Refining a minibinder against shikimate kinase

The target is shikimate kinase from Flavihumibacter: MHSVNMKIYLIGFMGSGKSHWGRKLSDSLNIPFFDLDDVIVFREGQPITEIFAEKGEEYFRLLEKDTLINLTESHDDFVISSGGGTPCFFGNIDYMKEHGKVIWLNTATPVLIDRLLKEKKHRPLLKDIPDEEMKSFIIKKLHDRKMYYEQAHLALHEEELSLDQIKAAIIHE

The starting binder is a helical miniprotein of 66 residues: MKTYEELAAMPLDEVIEYFREHGGEAVELFREYIRRQNKKMTKEERKELWKMEQFIRKSLEKESGR

In silico complex, binder last:
């Protein structure tokens, strides 16, 4: 058997560029791309901030798990851009590793902070955080989640992010 | 516009053609259909519904002026 596993999951903190790189990778490999959060938003008919406000985080995390499994079982090939919290719940990191290749986009913390200050209003974990508290919140949240991201098959740092490097990492792993 | 009950009684290929014809205008009906039918479907049927979901999402983006 000479097949390469073409089920690819991109993980990383919010602001790491998972969907940007996921779309580029998908186009280059000619396989479907799914942004997990976008699928959830479409199916629920409302933004994630409103899902959290109306039904709570646990409800969202169950949707997230169910959607991840449904996409994985319905397709032979894909690139999935997961949410920043997806790997941290319900054994999802182990599930993704059993079904495909998990790549952590390990963006440097200062870069994440800069991006997220600009995007604050659209993210449920951030929208109610005062601007002066954003840096410490992001650092703590990233610290709490890093133990899950570190379980990825591969980690790529900002200096390594190019389409060629991502593709090389997939093929040689 | 058809009801959920009417679509649930139809073969999937006819359901797909219905949603192809109506696009984003039928999005709420499509959401209901997926919610109630998805777990009863085979892998191949789910794959077809995923393709239709992408089509409807693109239709809605065009209507919003993106």
């Amino acid at each position: 058997m000479h097949s390469v596993n073409m089920k690819i999951y991109l993980i990383g903190f919010m602001g790491s560029g998972k969907s940007h790189w996921g779309r580029k990778l998908s186009d280059s490999l000619n396989i479907p791309f799914f942004d997990l959060d976008d699928v959830i938003v479409f199916r629920e008919g409302q933004p994630i901030t409103e899902i959290f406000a109306e039904k709570g985080e646990e409800y969202f995390r169950l949707l997230e798990k169910d959607t991840l499994i449904n996409l994985t079982e319905s397709h032979d090939d894909f690139v999935i851009s997961s949410g920043g919290g997806t790997p941290c719940f319900f054994g999802n990191i182990d599930y993704m590793k059993e079904h495909g290749k998990v790549i952590w986009l390990n963006t440097a913390t200062p870069v994440l902070i800069d991006r997220l200050l600009k995007e604050k209003k659209h993210r449920p974990l951030l929208k109610d955080i005062p601007d002066e508290e954003m840096k410490s919140f992001i650092i703590k949240k990233l610290h709490d989640r890093k133990m899950y991201y570190e379980q990825a098959h591969l980690a790529l740092h900002e200096e390594e992010l190019s389409l060629d490097q991502i593709k090389a990492a997939i093929i040689h792993e | 516009m058809k009801t959920y009950e009417e679509l649930a009684a139809m073969p999937l290929d006819e359901v797909i053609e219905y949603f192809r014809e109506h696009g984003g205008e039928a999005v709420e009906l499509f959401r209901e259909y997926i919610r109630r039918q998805n777990k009863k479907m085979t892998k191949e049927e789910r794959k077809e519904l995923w393709k239709m979901e992408q089509f409807i999402r693109k239709s809605l983006e065009k209507e919003s002026g993106r």

The site on the target includes one helical stretch carrying D38, V39, F42 and R43, and another carrying T67, N70, L71, E73 and S74. Strand residues F33 and F34 and loop residues G45, H75 and D76 complete it. The starting binder meets this surface with its third and fourth helices. Every structure and outcome described here is a computer prediction, and none has been measured.

The first design makes the replacement R31->Q in binder helix 3. The arginine hydrogen bonds to the backbone of target F42 and rests against target R43 and G45. The change is predicted to impair binding, and it is dropped. No reliable bound arrangement emerges, so the glutamine's contacts are unknown. Glutamine can donate hydrogen bonds, but it is shorter than arginine and may not reach the same backbone.

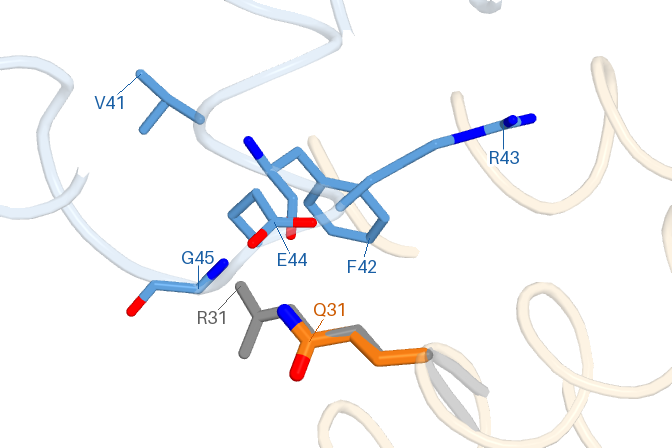
R31->Q is laid onto the earlier pose near target F42, R43 and G45, with the old side chain gray, the new one orange and target residues blue. Each close-up shows one of several predicted models, with close polar atoms joined by dashes; the discussion ignores those that don't recur across predictions.

The next design pairs R31->Q with R57->M in helix 4. Both arginines touch target F42, R31 through its hydrogen bond and R57 through packing. The pair is predicted to destabilize the complex, so the starting sequence stays. The binder again cannot be placed with confidence, and whatever methionine offers seems insufficient to offset the loss of R31.

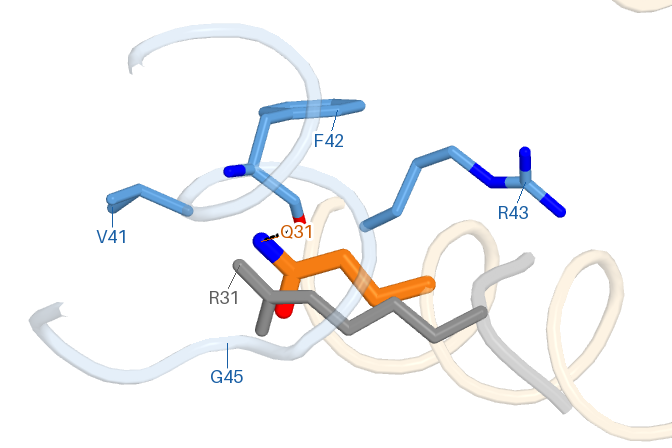
R31->Q is shown beside target V41, F42, R43 and G45.

Another design combines I56->M with R57->M, at neighboring helix 4 positions that both lie against target F42. This is predicted to improve binding and becomes the best design so far. M56 keeps the contact with F42, while M57 reaches target D38 and V39 as well as F42. Binder Q54 now meets target F34, although binder R31 leaves target G45 and binder R46 loses its salt bridge to target E73. Flexible, nonpolar methionines plausibly mold well around an aromatic ring, but the gain cannot be assigned to either one. Both are carried forward.

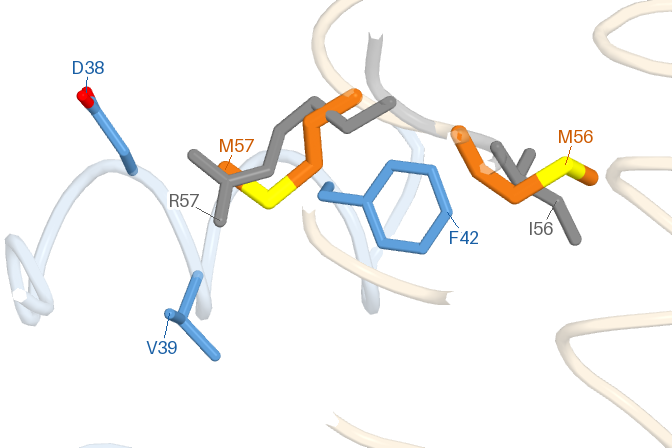
I56->M and R57->M appear with target D38, V39 and F42.

On this new background, R31->Q is tried with K43->R. Binder R31 still bonds to the backbone of target F42, and binder K43, in helix 4, touches target S74 and forms a salt bridge with target D76. The combination is predicted to be harmful and is discarded. There is no dependable model of the complex. Arginine preserves the charge at position 43, and the replacement of R31 could by itself account for the setback.

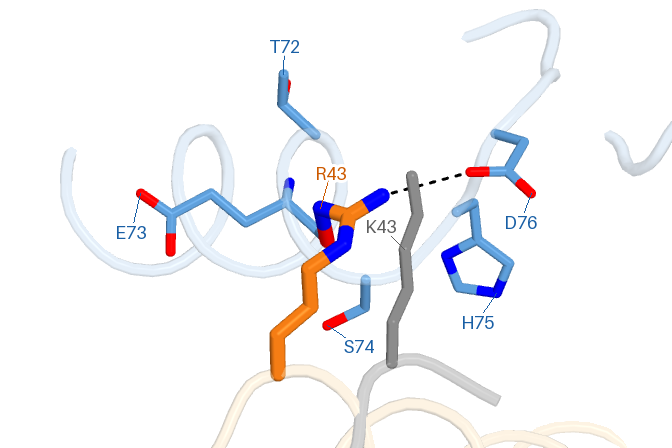
K43->R is shown with target E73, S74, H75 and D76.

The single replacement K51->A shortens a helix 4 lysine that has no lasting contact with the target. It is predicted to impair binding, and the best design so far is unchanged. The binder's placement becomes uncertain, a result that the contacts do not explain.

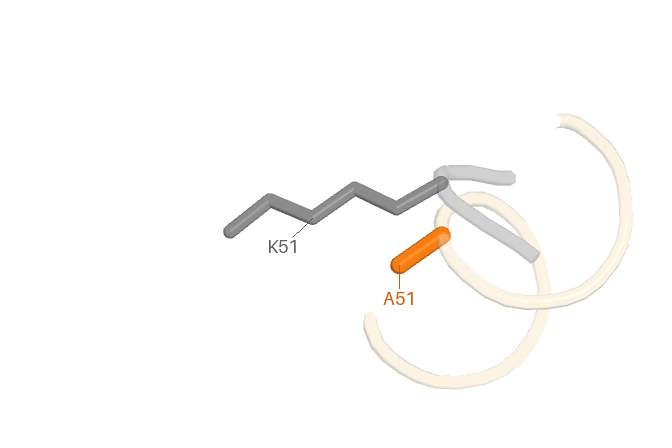
K51->A is shown, with no target residue near enough to draw.

K51->A is next joined by Q54->P. While K51 makes no steady contact, Q54 lies against target F34. Together they are predicted to be severely damaging, and the design is set aside with no credible bound structure. The loss is larger than with K51->A alone, which points to the proline. Proline lacks the backbone NH that a helix uses for hydrogen bonding, so it may distort helix 4 in the middle of the binding face, besides removing the glutamine that meets F34.

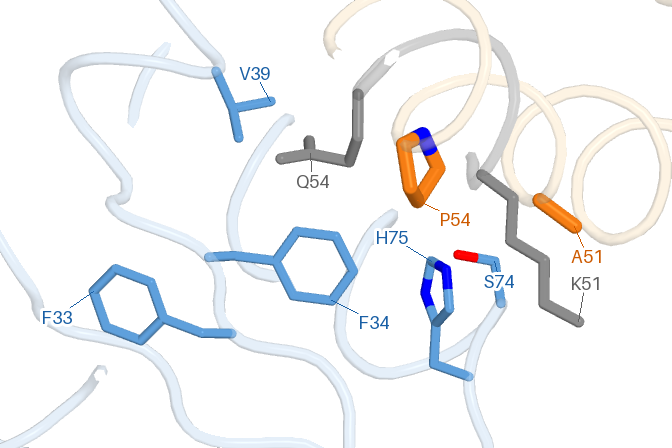
Q54->P and K51->A appear with target F33, F34, V39, S74 and H75.

Farther along helix 4, L60->A replaces a leucine that sits against target F42. The change is predicted to destabilize the complex, so leucine stays. Alanine only grazes F42. Binder W50 gains a contact with target S74, and binder Q54 gains a hydrogen bond to the backbone of target F33, but these do not compensate. A methyl group is probably too small to cover its share of the F42 ring.

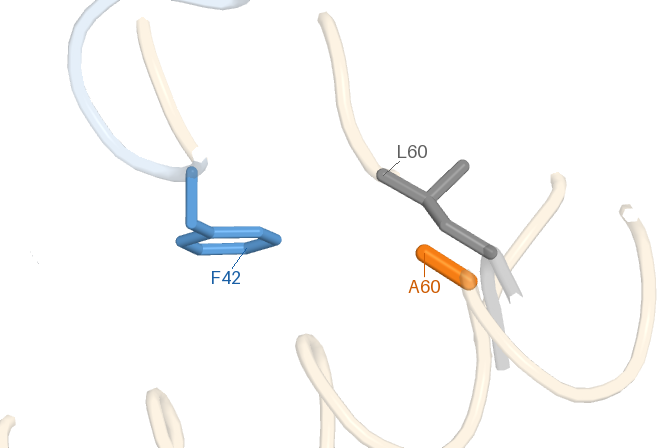
L60->A is shown next to target F42.

The following design makes R46->E and W50->Y, both in helix 4. R46 only brushes target S74, whereas W50 nestles among target V39, R43, N70, L71 and H75. The pair is predicted to impair binding greatly and is not kept. With no trustworthy complex to inspect, two explanations remain open. Tyrosine may fill the space less well than the larger tryptophan, and glutamate may be repelled by the acidic target residues E73 and D76.

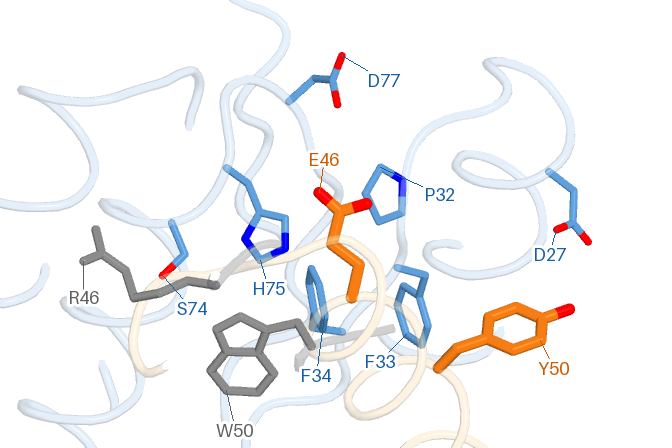
W50->Y and R46->E are laid onto the earlier pose, with target residues including F33, F34, S74 and H75.

F30->L and R46->F are then tried together. F30, in helix 3, leans on target F42, and R46 has just its glancing contact with target S74. The replacements are predicted to be very harmful, and neither is retained. The model finds no convincing way to seat the binder. Leucine may be a poor substitute for ring-against-ring packing, or phenylalanine may be ill suited to the polar surface near position 46.

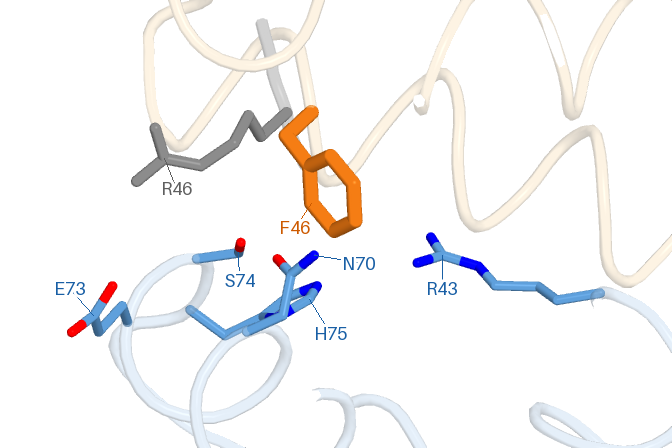
R46->F is overlaid on the earlier pose near target N70, E73, S74 and H75.

Next come E28->P in helix 3 and K51->A in helix 4. Neither original residue is in steady contact with the target. This pair is predicted to improve binding greatly, and both replacements pass into the best design so far. Neither new residue makes steady contact either, so direct interactions do not explain the gain. Since K51->A alone is unfavorable on the same parent, the proline makes the difference, at least alongside A51. It may stiffen the backbone near binder V27, F30 and R31 in a useful shape, or removing a negative charge may help against a fairly acidic site.

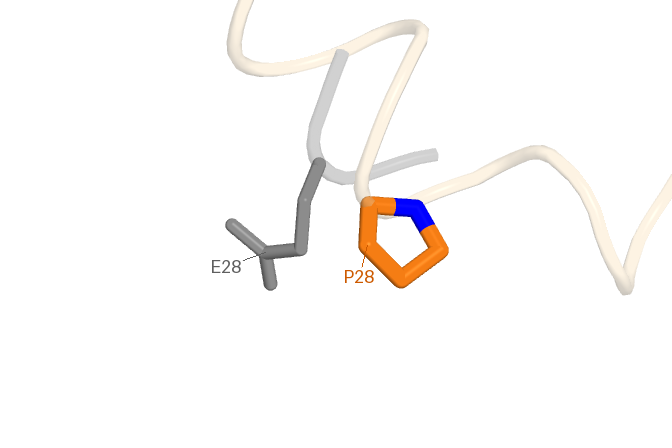
E28->P is shown, with no target residue within drawing range.

The next design combines K39->A with K43->R. K39, in helix 3, has no regular partner on the target, while binder K43 touches target S74 and H75 and pairs with the charge of target D76. The design is predicted to destabilize the complex markedly, and both lysines stay. No bound arrangement is reliable enough to show why, and the effects of the two replacements cannot be separated.

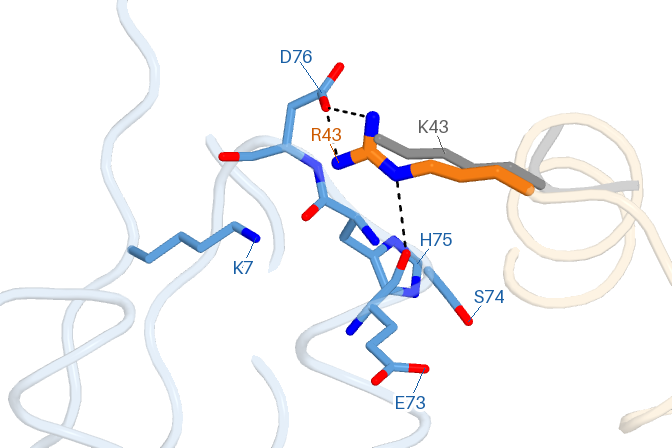
K43->R appears with target K7, E73, S74, H75 and D76.

K43->R is also tried with Q37->M. Q37, in helix 3, makes no persistent target contact, and K43 has the same partners, target S74, H75 and D76. This combination is predicted to be advantageous and becomes the best design so far. Binder R43 keeps the lysine's contacts and adds hydrogen bonds to the backbone of target E73 and H75, despite approaching the positive charge of target K7. M37 has no steady contact. Arginine's branched tip can donate hydrogen bonds in several directions, which may suit this stretch of backbone. Yet the earlier designs containing K43->R fare poorly, so the credit belongs to the pair, and both are carried forward.

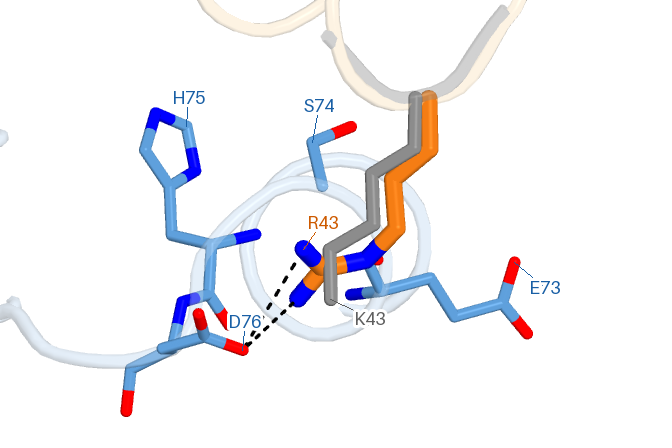
K43->R is shown beside target E73, S74, H75 and D76.

E17->A in helix 2 and S59->Q in helix 4 alter two residues without stable target contacts. They are predicted to be tolerated, leaving binding about the same, and are not adopted. The new residues likewise have no steady partners, and a hydrogen bond from binder R46 to target S74, present in the parent, disappears. That bond may contribute little.

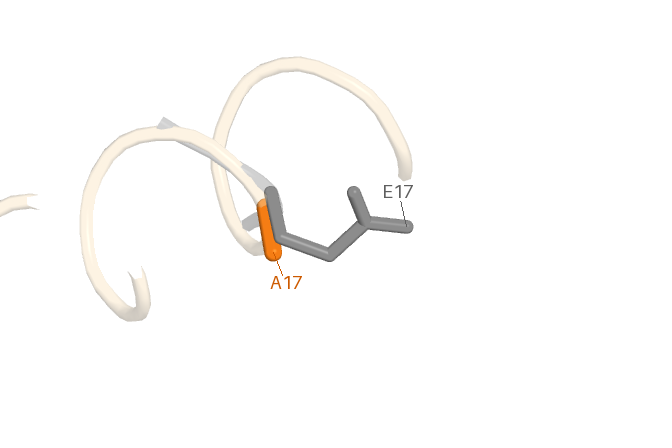
E17->A is shown, with no target residue close enough to include.

Within helix 3, R31->Q is now paired with I34->L. R31 holds the backbone of target F42, and I34 rests on target R43. The pair is predicted to be highly damaging and is dropped. The binder has no well-defined position, as in the other designs with Q31. Loss of the backbone hydrogen bond is a likely contributor, while the effect of leucine's different branching is unresolved.

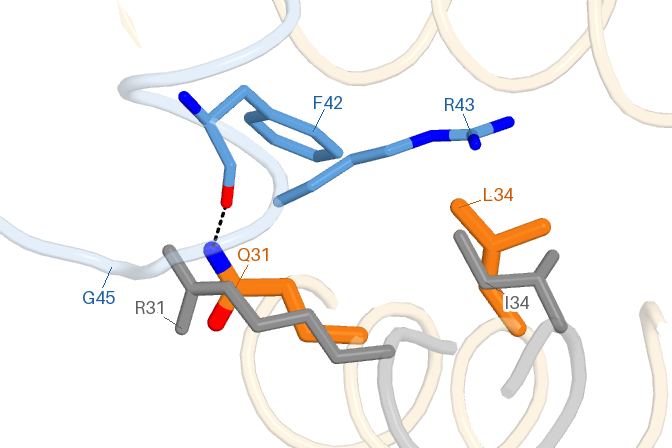
R31->Q and I34->L appear with target F42, R43 and G45.

Another design returns binder position 43 to lysine with R43->K and adds E53->Y. Binder R43 bonds to the backbone of target E73 and H75, touches S74 and H75, and forms a salt bridge with D76. Binder E53 lies against target F42 and R43, forming a salt bridge with the latter. The changes are predicted to impair binding severely, and neither is kept. Lysine retains only the contacts with target S74 and D76. Tyrosine touches target F34, V39 and F42 but no longer engages target R43, which also loses binder I34 and W50. Binder K47 parts from target H75, while binder R31 gains packing with target F42 and binder Q54 bonds to the backbone of target F33. The new contacts apparently cannot repay the losses around target R43 and H75, though either replacement could dominate.

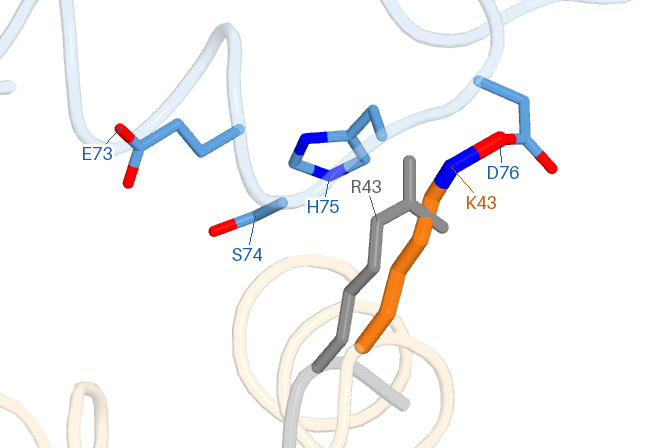
Binder R43->K is shown with target E73, S74, H75 and D76.

R31->Q is then combined with Q54->P, changing the arginine that bonds to target F42 and the glutamine that touches target F34. The result is predicted to destabilize the complex strongly, and the best design so far stands. No clear bound structure emerges. Both replacements have looked unfavorable before, and together they may weaken the hold of both contacting helices.

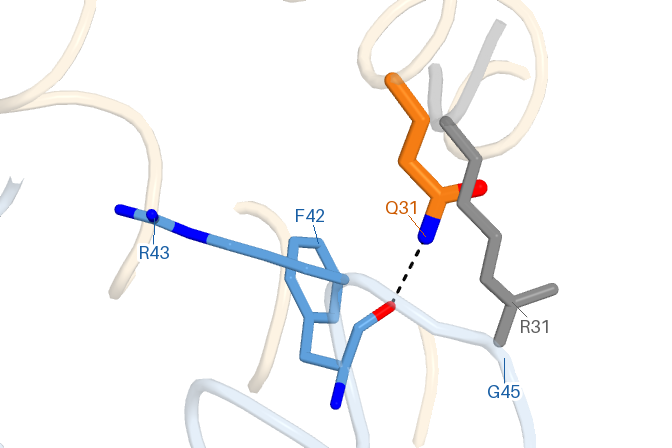
R31->Q is shown near target F42, R43 and G45.

The replacement N38->D changes a helix 3 asparagine that only just reaches target N70. It is predicted to be helpful and is kept. Aspartate forms a hydrogen bond with N70. The two side chains are nearly the same size, so the likely advantage is that a charged carboxylate accepts a hydrogen bond from the target's amide more strongly than a neutral asparagine does.

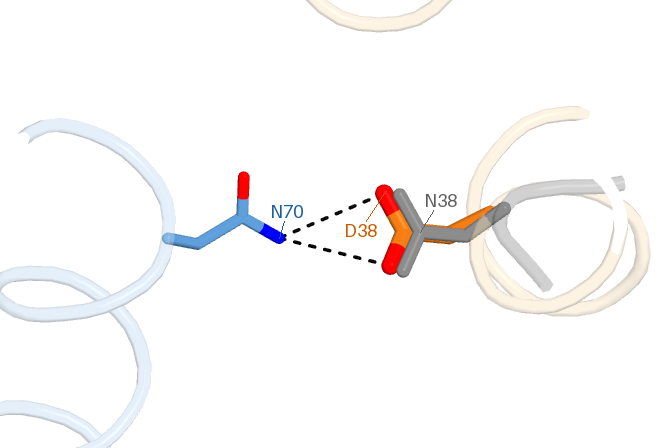
N38->D appears beside target N70.

The best design overall carries E28->P, Q37->M, N38->D, K43->R, K51->A, I56->M and R57->M. It is predicted to bind far better than the start, with a confidently modelled interface. Its sequence is: MKTYEELAAMPLDEVIEYFREHGGEAVPLFREYIRRMDKKMTREERKELWAMEQFMMKSLEKESGR

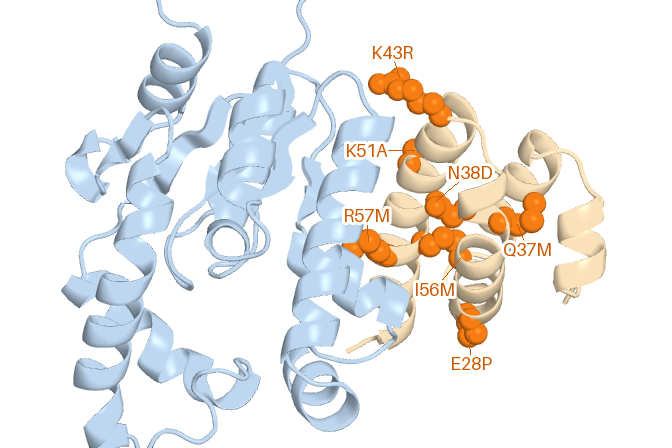
The whole final complex is shown with the target pale blue, the binder pale orange and the side chains that differ from the start as orange spheres.

The predictions favor a binder that surrounds target F42 with nonpolar side chains: V27 and F30 from helix 3, and M56, M57 and L60 from helix 4. The methionines are favored as a pair, and position 60 does better with leucine than with alanine. Nearby, the large aromatic W50 spans target F34, V39, R43, N70, L71 and H75, and binder Q54 adds contact with F34.

Around this core, the predictions favor well-matched polar groups: arginine at binder position 31 for the backbone of target F42, aspartate at 38 for target N70, glutamate at 53 for target R43, and arginine at 43, in company with M37, for target D76 and the adjoining backbone. They also favor P28 together with A51, although neither holds the target directly.

The predictions argue against glutamine at binder position 31, alanine at 60, proline at 54, and alanine at 51 without P28. Designs that replace F30, R46, W50 or E53, or that combine K39->A with K43->R, are also predicted to bind much worse, but that evidence comes only from paired replacements and does not show which member of each pair is responsible.